Student: The target is an HK97 gp10 family phage protein from Lambovirus.

Target sequence: MGAKFKYNDGEIRREARNLDRKLENAVELIIDAGATRGEAYMKNNAPWTDRTGAARSGLTTMTHHESDQSTVVFAHAVDYGIWLEVKNDGEYEVIMPSVLHTGKEIMDDFRNLFERL

Starting minibinder: DDDDDDDDLRLVYKLTFDKDTLALTAEAVIVRADDDDPDEESIVLATNVITDGIIKKTIEKVAEKLGVSSPKEAFKAAIELNLLREQ

Backbone model:
Amino acid sequence: MGAKFKYNDGEIRREARNLDRKLENAVELIIDAGATRGEAYMKNNAPWTDRTGAARSGLTTMTHHESDQSTVVFAHAVDYGIWLEVKNDGEYEVIMPSVLHTGKEIMDDFRNLFERL
Amino acid sequence: DDDDDDDDLRLVYKLTFDKDTLALTAEAVIVRADDDDPDEESIVLATNVITDGIIKKTIEKVAEKLGVSSPKEAFKAAIELNLLREQ
């Protein structure tokens, strides 16, 4: 009646990859959700009334996920964002306040994840 | 005296989450729209680092309990522990 031991190198490697994948998935989920909410926030809080919808519909976010970092890019399809931010001495900081708001929401999501511990 | 930049400059707004430090950086930068390498000639208009004291404290606790010094490894452990509590 001998005990049989079976080292499972695949199981150890699977757990390590699983933990890495859980990290990537958690970051992707939070960042992607933040980008979606940030896009909606920009559209809802733009200070101008957009009669054609072009300026408001052009406010968008994009995500980019890399091994070392994940990024939300805030963009406008029509290229006048610089004009609004620079030429008015920052008086109409439309996009940057939305970026900061979105960042706080993202960090809130990460904090909620950590506080369950 | 240093105005030889291209005319096609763009304002890029981004939030970057660093998976190693767990820091989120908000930036508004002017970059060249034409190239693969915007880092060398970008002009930073605004930079904000968004941190959370609870996240920092939690990461320090997890790192201490597990004997790790890497915020990334502590983050991985936090995710695993949270999944274990979702029974």
């Amino acid at each position: 009646m001998g005990a049989k031991f079976k080292y499972n190198d695949g199981e150890i490697r699977r757990e390590a990859r699983n933990l890495d994948r859980k990290l990537e998935n958690a970051v992707e989920l939070i960042i992607d959700a933040g980008a979606t909410r940030g896009e909606a926030y920009m559209k809802n809080n733009a200070p101008w009334t957009d009669r054609t919808g072009a300026a408001r519909s052009g406010l968008t976010t994009m995500t980019h996920h890399e091994s070392d970092q994940s990024t939300v890019v805030f963009a406008h399809a029509v290229d006048y964002g610089i004009w609004l931010e620079v030429k008015n001495d920052g008086e109409y900081e439309v996009i940057m306040p939305s970026v900061l708001h979105t960042g706080k929401e993202i960090m809130d999501d990460f904090r909620n994840l950590f506080e369950r511990l | 005296d240093d105005d030889d930049d291209d005319d096609d400059l763009r304002l890029v707004y981004k939030l970057t989450f660093d998976k190693d430090t767990l820091a989120l950086t908000a930036e508004a930068v002017i970059v060249r729209a034409d190239d693969d390498d915007p880092d060398e000639e970008s002009i930073v208009l605004a930079t904000n680092v968004i941190t959370d004291g609870i996240i920092k404290k939690t990461i320090e606790k997890v790192a201490e309990k597990l004997g790790v010094s890497s915020p990334k490894e502590a983050f991985k452990a936090a995710i695993e522990l949270n999944l274990l509590r979702e029974q």

Tutor: Structures and outcomes alike are computed predictions, with nothing measured in a lab.

Student: What does E27R+A46G+L81M do to the binder?

Tutor: It is predicted to be tolerated, with little change, so the starting design remains the template. Positions 27 and 46, on the second and third strands, make no steady target contact before or after. In the second helix, M81 gives up leucine's contact with target L117 at no apparent net cost.

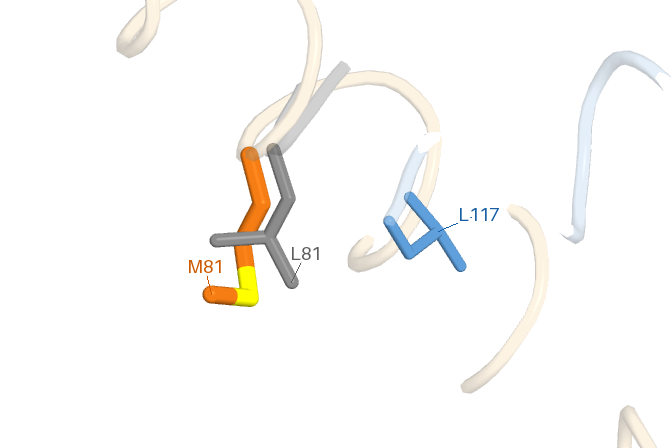
L81M beside target L117, with the old side chain gray, the new one orange and target residues blue. Here and below, any dashes link polar atoms that lie close in one sampled model; some don't hold up in repeat predictions, and the text doesn't count them.

Student: And Y13R+E27A+R85M?

Tutor: The modelled interaction gets weaker, and no reliable placement emerges. In the template's first strand, Y13 makes a backbone hydrogen bond to target F74 and lies against target I95, M96 and V99. A charged arginine probably suits that hydrophobic patch poorly, though three replacements share the result.

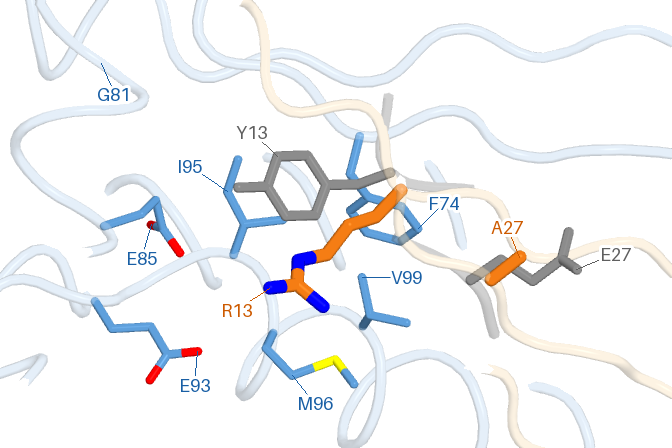
Y13R and E27A, with target residues including F74, I95, M96 and V99.

Student: What about K14R+L24I+V62L?

Tutor: This variant is predicted to be damaging. I24, on the second strand, keeps leucine's contacts with target G103, I106 and M107, while R14 adds target V73 and L62 reaches target L117. Elsewhere, binder K19 loses its salt bridge to target E24, and the second helix loses some packing. The contacts do not single out a cause.

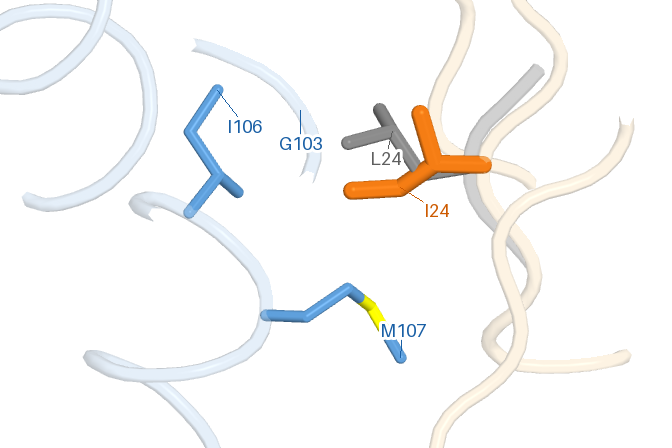
L24I with target G103, I106 and M107.

Student: How does L15P+L24D+E27L fare?

Tutor: The modelled interaction gets much weaker, leaving the binding position uncertain. Template L15 pairs its backbone with target V72 and nestles against target F74, V99, T102 and G103. Proline lacks the amide hydrogen used in strand pairing, and D24 would bring charge to a hydrophobic surface. Either could be responsible.

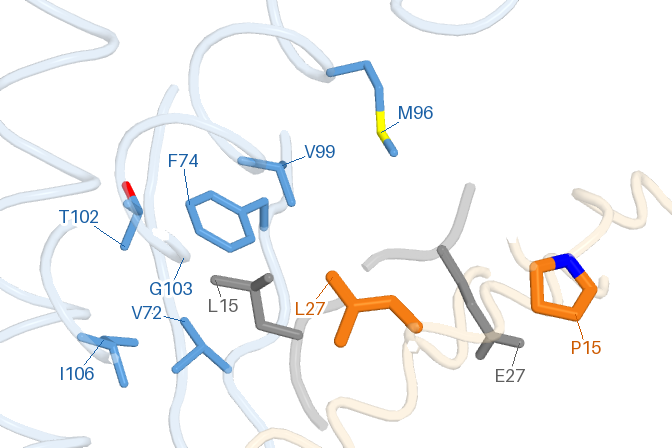
L15P and E27L laid onto the template's pose, near target V72, F74 and V99.

Student: What happens with K14E+D52W+I55Y?

Tutor: The prediction is that it is damaging. In the loop, W52 trades a salt bridge to target R111 for packing against target L100, G103 and M107. In the first helix, I55 touches target M107, F110, R111 and F114, whereas Y55 only grazes R111. That loss may outweigh the new contacts, including that of E14 with target V73.

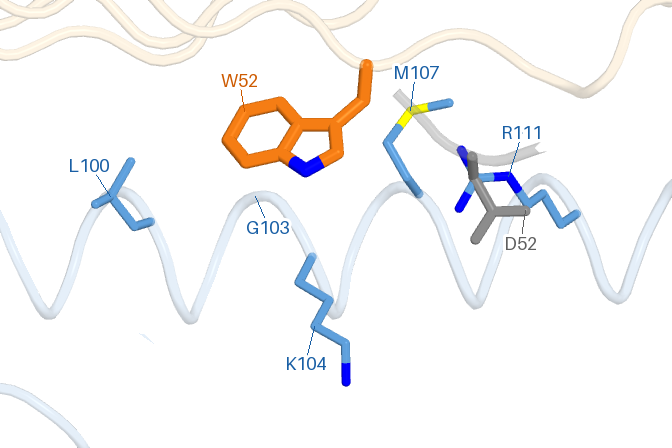
D52W, with the old binder laid onto the new pose, near target L100, M107 and R111.

Student: And T16P+L45E+L81F?

Tutor: The modelled interaction weakens, with no dependable arrangement of the chains. Binder T16 touches target Q69 and sits between two residues that pair with the target's strand, so proline might distort that pairing. The other replacements could also contribute.

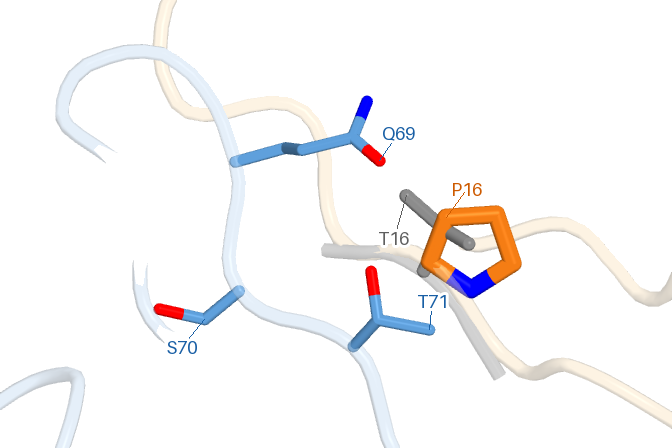
T16P beside target Q69, S70 and T71.

Student: What of T16R+L24F+A26S?

Tutor: It is predicted to be severely damaging, and the binder cannot be placed with confidence. Template L24 faces the target helix at G103, where phenylalanine may fit poorly. Without a trustworthy structure, that remains a guess.

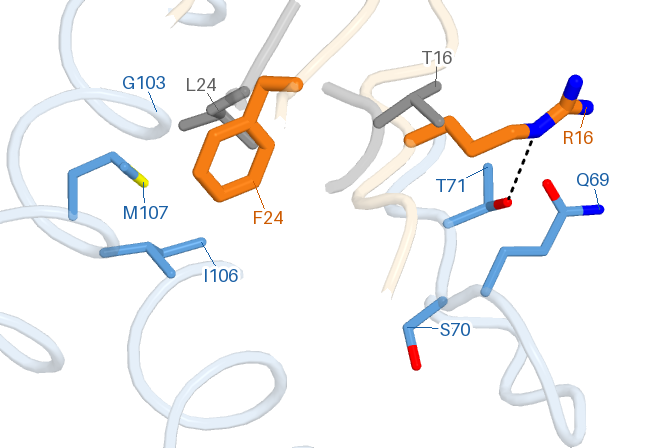
L24F and T16R, with target Q69, T71, G103 and M107.

Student: How about L15I+I54R+L81V?

Tutor: The modelled interaction gets weaker. I15 keeps the backbone bond but loses target G103. In the first helix, R54 puts a positive charge beside target R111, where isoleucine offers packing. V81 still touches target L117, so poorer fit at 15 and repulsion at 54 are the likelier explanations.

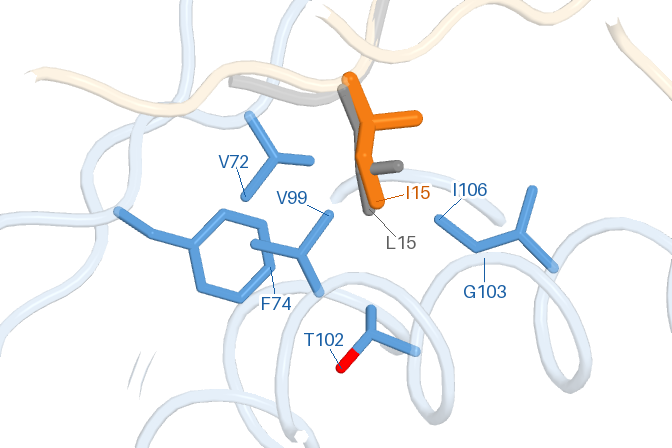
L15I with target V72, F74, V99, T102 and G103.

Student: What does I54A+I55L+N82L do?

Tutor: It is predicted to be advantageous and becomes the template. A54 still touches target R111, and L55 retains target F110, R111 and F114 while losing M107. In the second helix, L82 meets target L117, where asparagine meets R116, plausibly a better hydrophobic match. Binder Y13 and A28 also gain target Y92. No single replacement can take the credit.

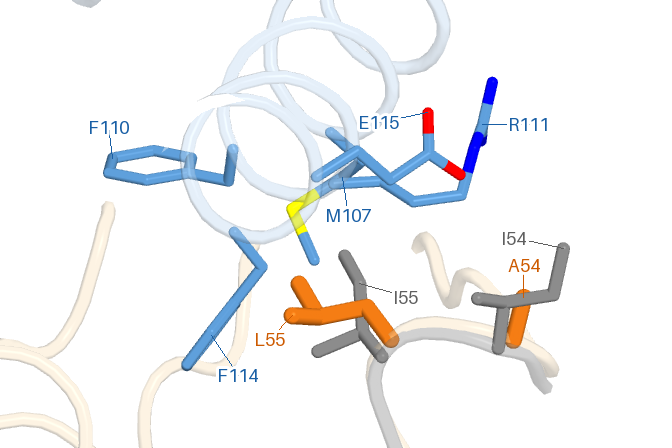
I55L and I54A, with target M107, F110, R111 and F114.

Student: And D52N+T58G+L66F?

Tutor: The modelled interaction gets much stronger, so this is the new template. D52 forms a salt bridge with target R111 but lies near the like charge of target D108. Neutral N52 hydrogen bonds to D108 and still touches R111, which probably relieves repulsion. G58 nearly loses target F114, but binder V62 gains it, and L55 regains target M107. F66 has no steady target contact. These effects cannot be separated.

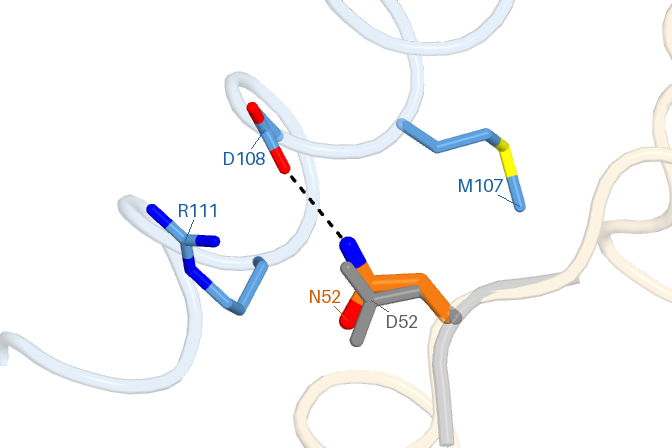
D52N with target M107, D108 and R111.

Student: What about D3S+V62M+L84W?

Tutor: That combination is predicted to be damaging. M62 touches target F114 as valine does, and positions 3 and 84 stay off the interface. Binder F75 loses target V27 and L82 loses target L113, although other contacts appear. The larger side chains may nudge the helices, but the cause is unclear.

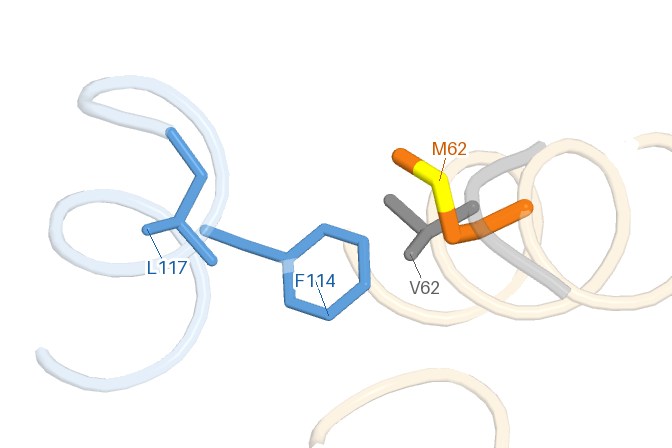
V62M near target F114 and L117.

Student: How does A28S+L45R+K76P turn out?

Tutor: The modelled interaction becomes far weaker, with no convincing placement. Template K76 forms a salt bridge with target D20 and rests against target L19 and L23. Proline removes that charge and may kink the second helix, though the other replacements could matter too.

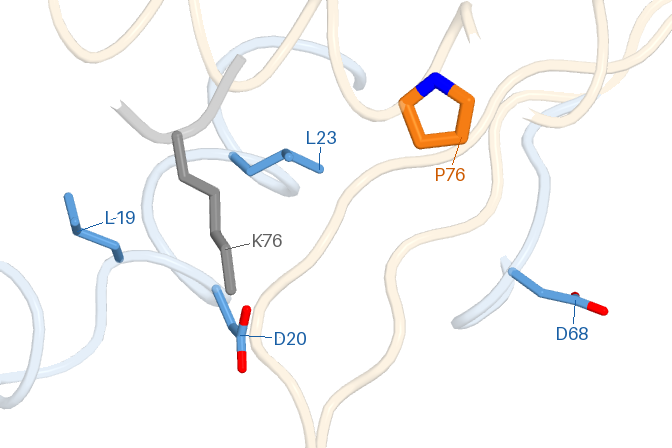
K76P laid onto the template's pose, near target L19, D20 and L23.

Student: And L9I+L55A+F75W?

Tutor: Heavily damaging, according to the prediction. A55 only brushes the hydrophobic patch that leucine covers and loses target F110 altogether, suggesting it is too small. In the second helix, W75 keeps target L23, F110, L113 and F114 but loses V27. I9 hardly touches the target.

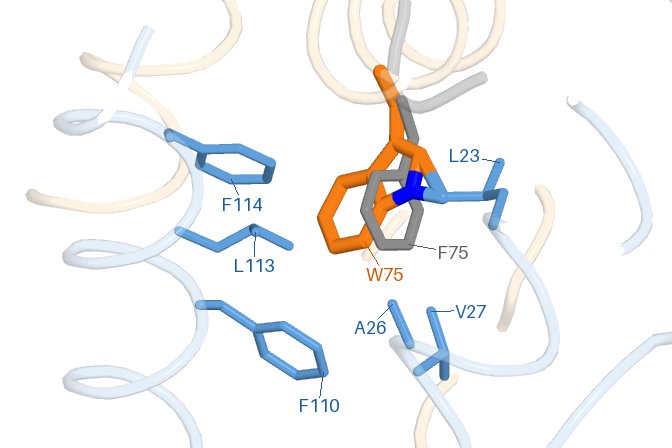
F75W with target L23, V27, F110, L113 and F114.

Student: What happens with L55F+A74L+F75I?

Tutor: The modelled interaction gets much weaker. The binder shifts, and none of the three new residues makes steady target contact. Template L55 and F75 both meet target F110 and F114, so reshaping them together probably spoils the fit there, even though the replacements are hydrophobic.

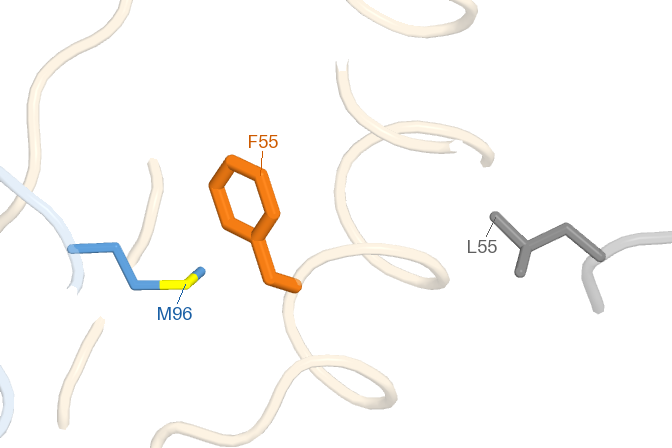
L55F, with the old binder laid onto the new pose, near target M96.

Student: What about L15V+K19L+E80R?

Tutor: It is predicted to be very damaging. The shorter V15 keeps its backbone bond but loses target T102 and G103. In the loop, L19 loses lysine's hydrogen bond to the backbone of target E66. A new salt bridge from R80 to target E15 apparently fails to compensate.

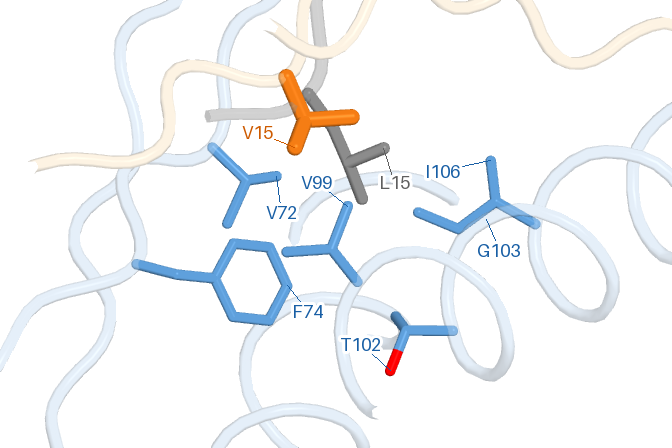
L15V with target V72, F74, V99, T102 and G103.

Student: And F17N+K65W+E80Y?

Tutor: The modelled interaction weakens sharply. N17 preserves the first strand's backbone bond to target S70 and still touches target I31 and F110, but loses V27. A small polar side chain probably fills this hydrophobic site poorly. W65 and Y80 make little or no target contact.

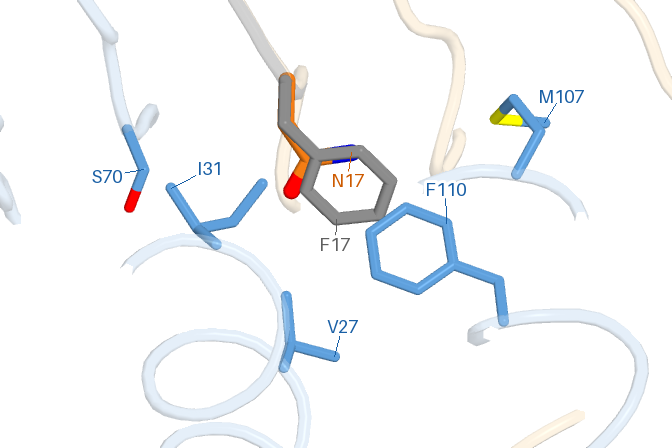
F17N with target V27, I31, S70 and F110.

Student: Which design is best overall, and what does this target want?

Tutor: The best carries I54A+I55L+N82L and D52N+T58G+L66F, and its modelled interaction is much stronger than the starting design's.

Final sequence: DDDDDDDDLRLVYKLTFDKDTLALTAEAVIVRADDDDPDEESIVLATNVITNGALKKGIEKVAEKFGVSSPKEAFKAAIELLLLREQ

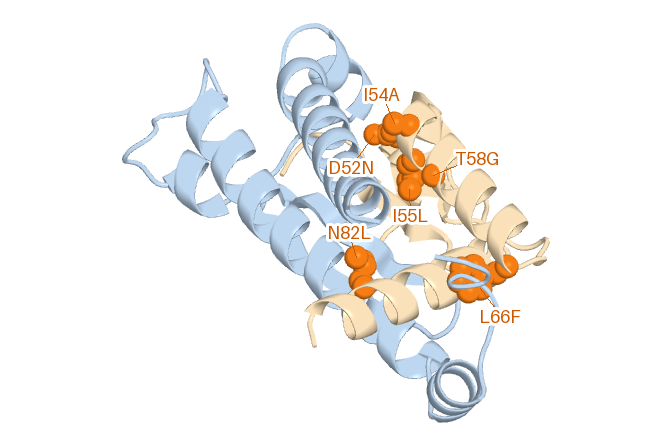
The final complex, with the target pale blue, the binder pale orange and side chains that differ from the start as orange spheres.

Tutor: The predictions favor a first strand that pairs with target S70, V72 and F74, carrying aromatic residues at binder 13 and 17 and leucine at 15. They also favor well-fitted hydrophobic side chains against the target's helices: L24 by G103 and M107, L55 and F75 by F110 and F114, and L82 by L117. On the polar side, they favor neutral N52 by target D108, K19 by the target's loop and K76 by target D20.

Although every variant combines replacements, the predictions argue against proline in the pairing strand or second helix, charge on hydrophobic patches, positive charge beside target R111, β-branched residues at binder 15, and very small or aromatic residues at 55.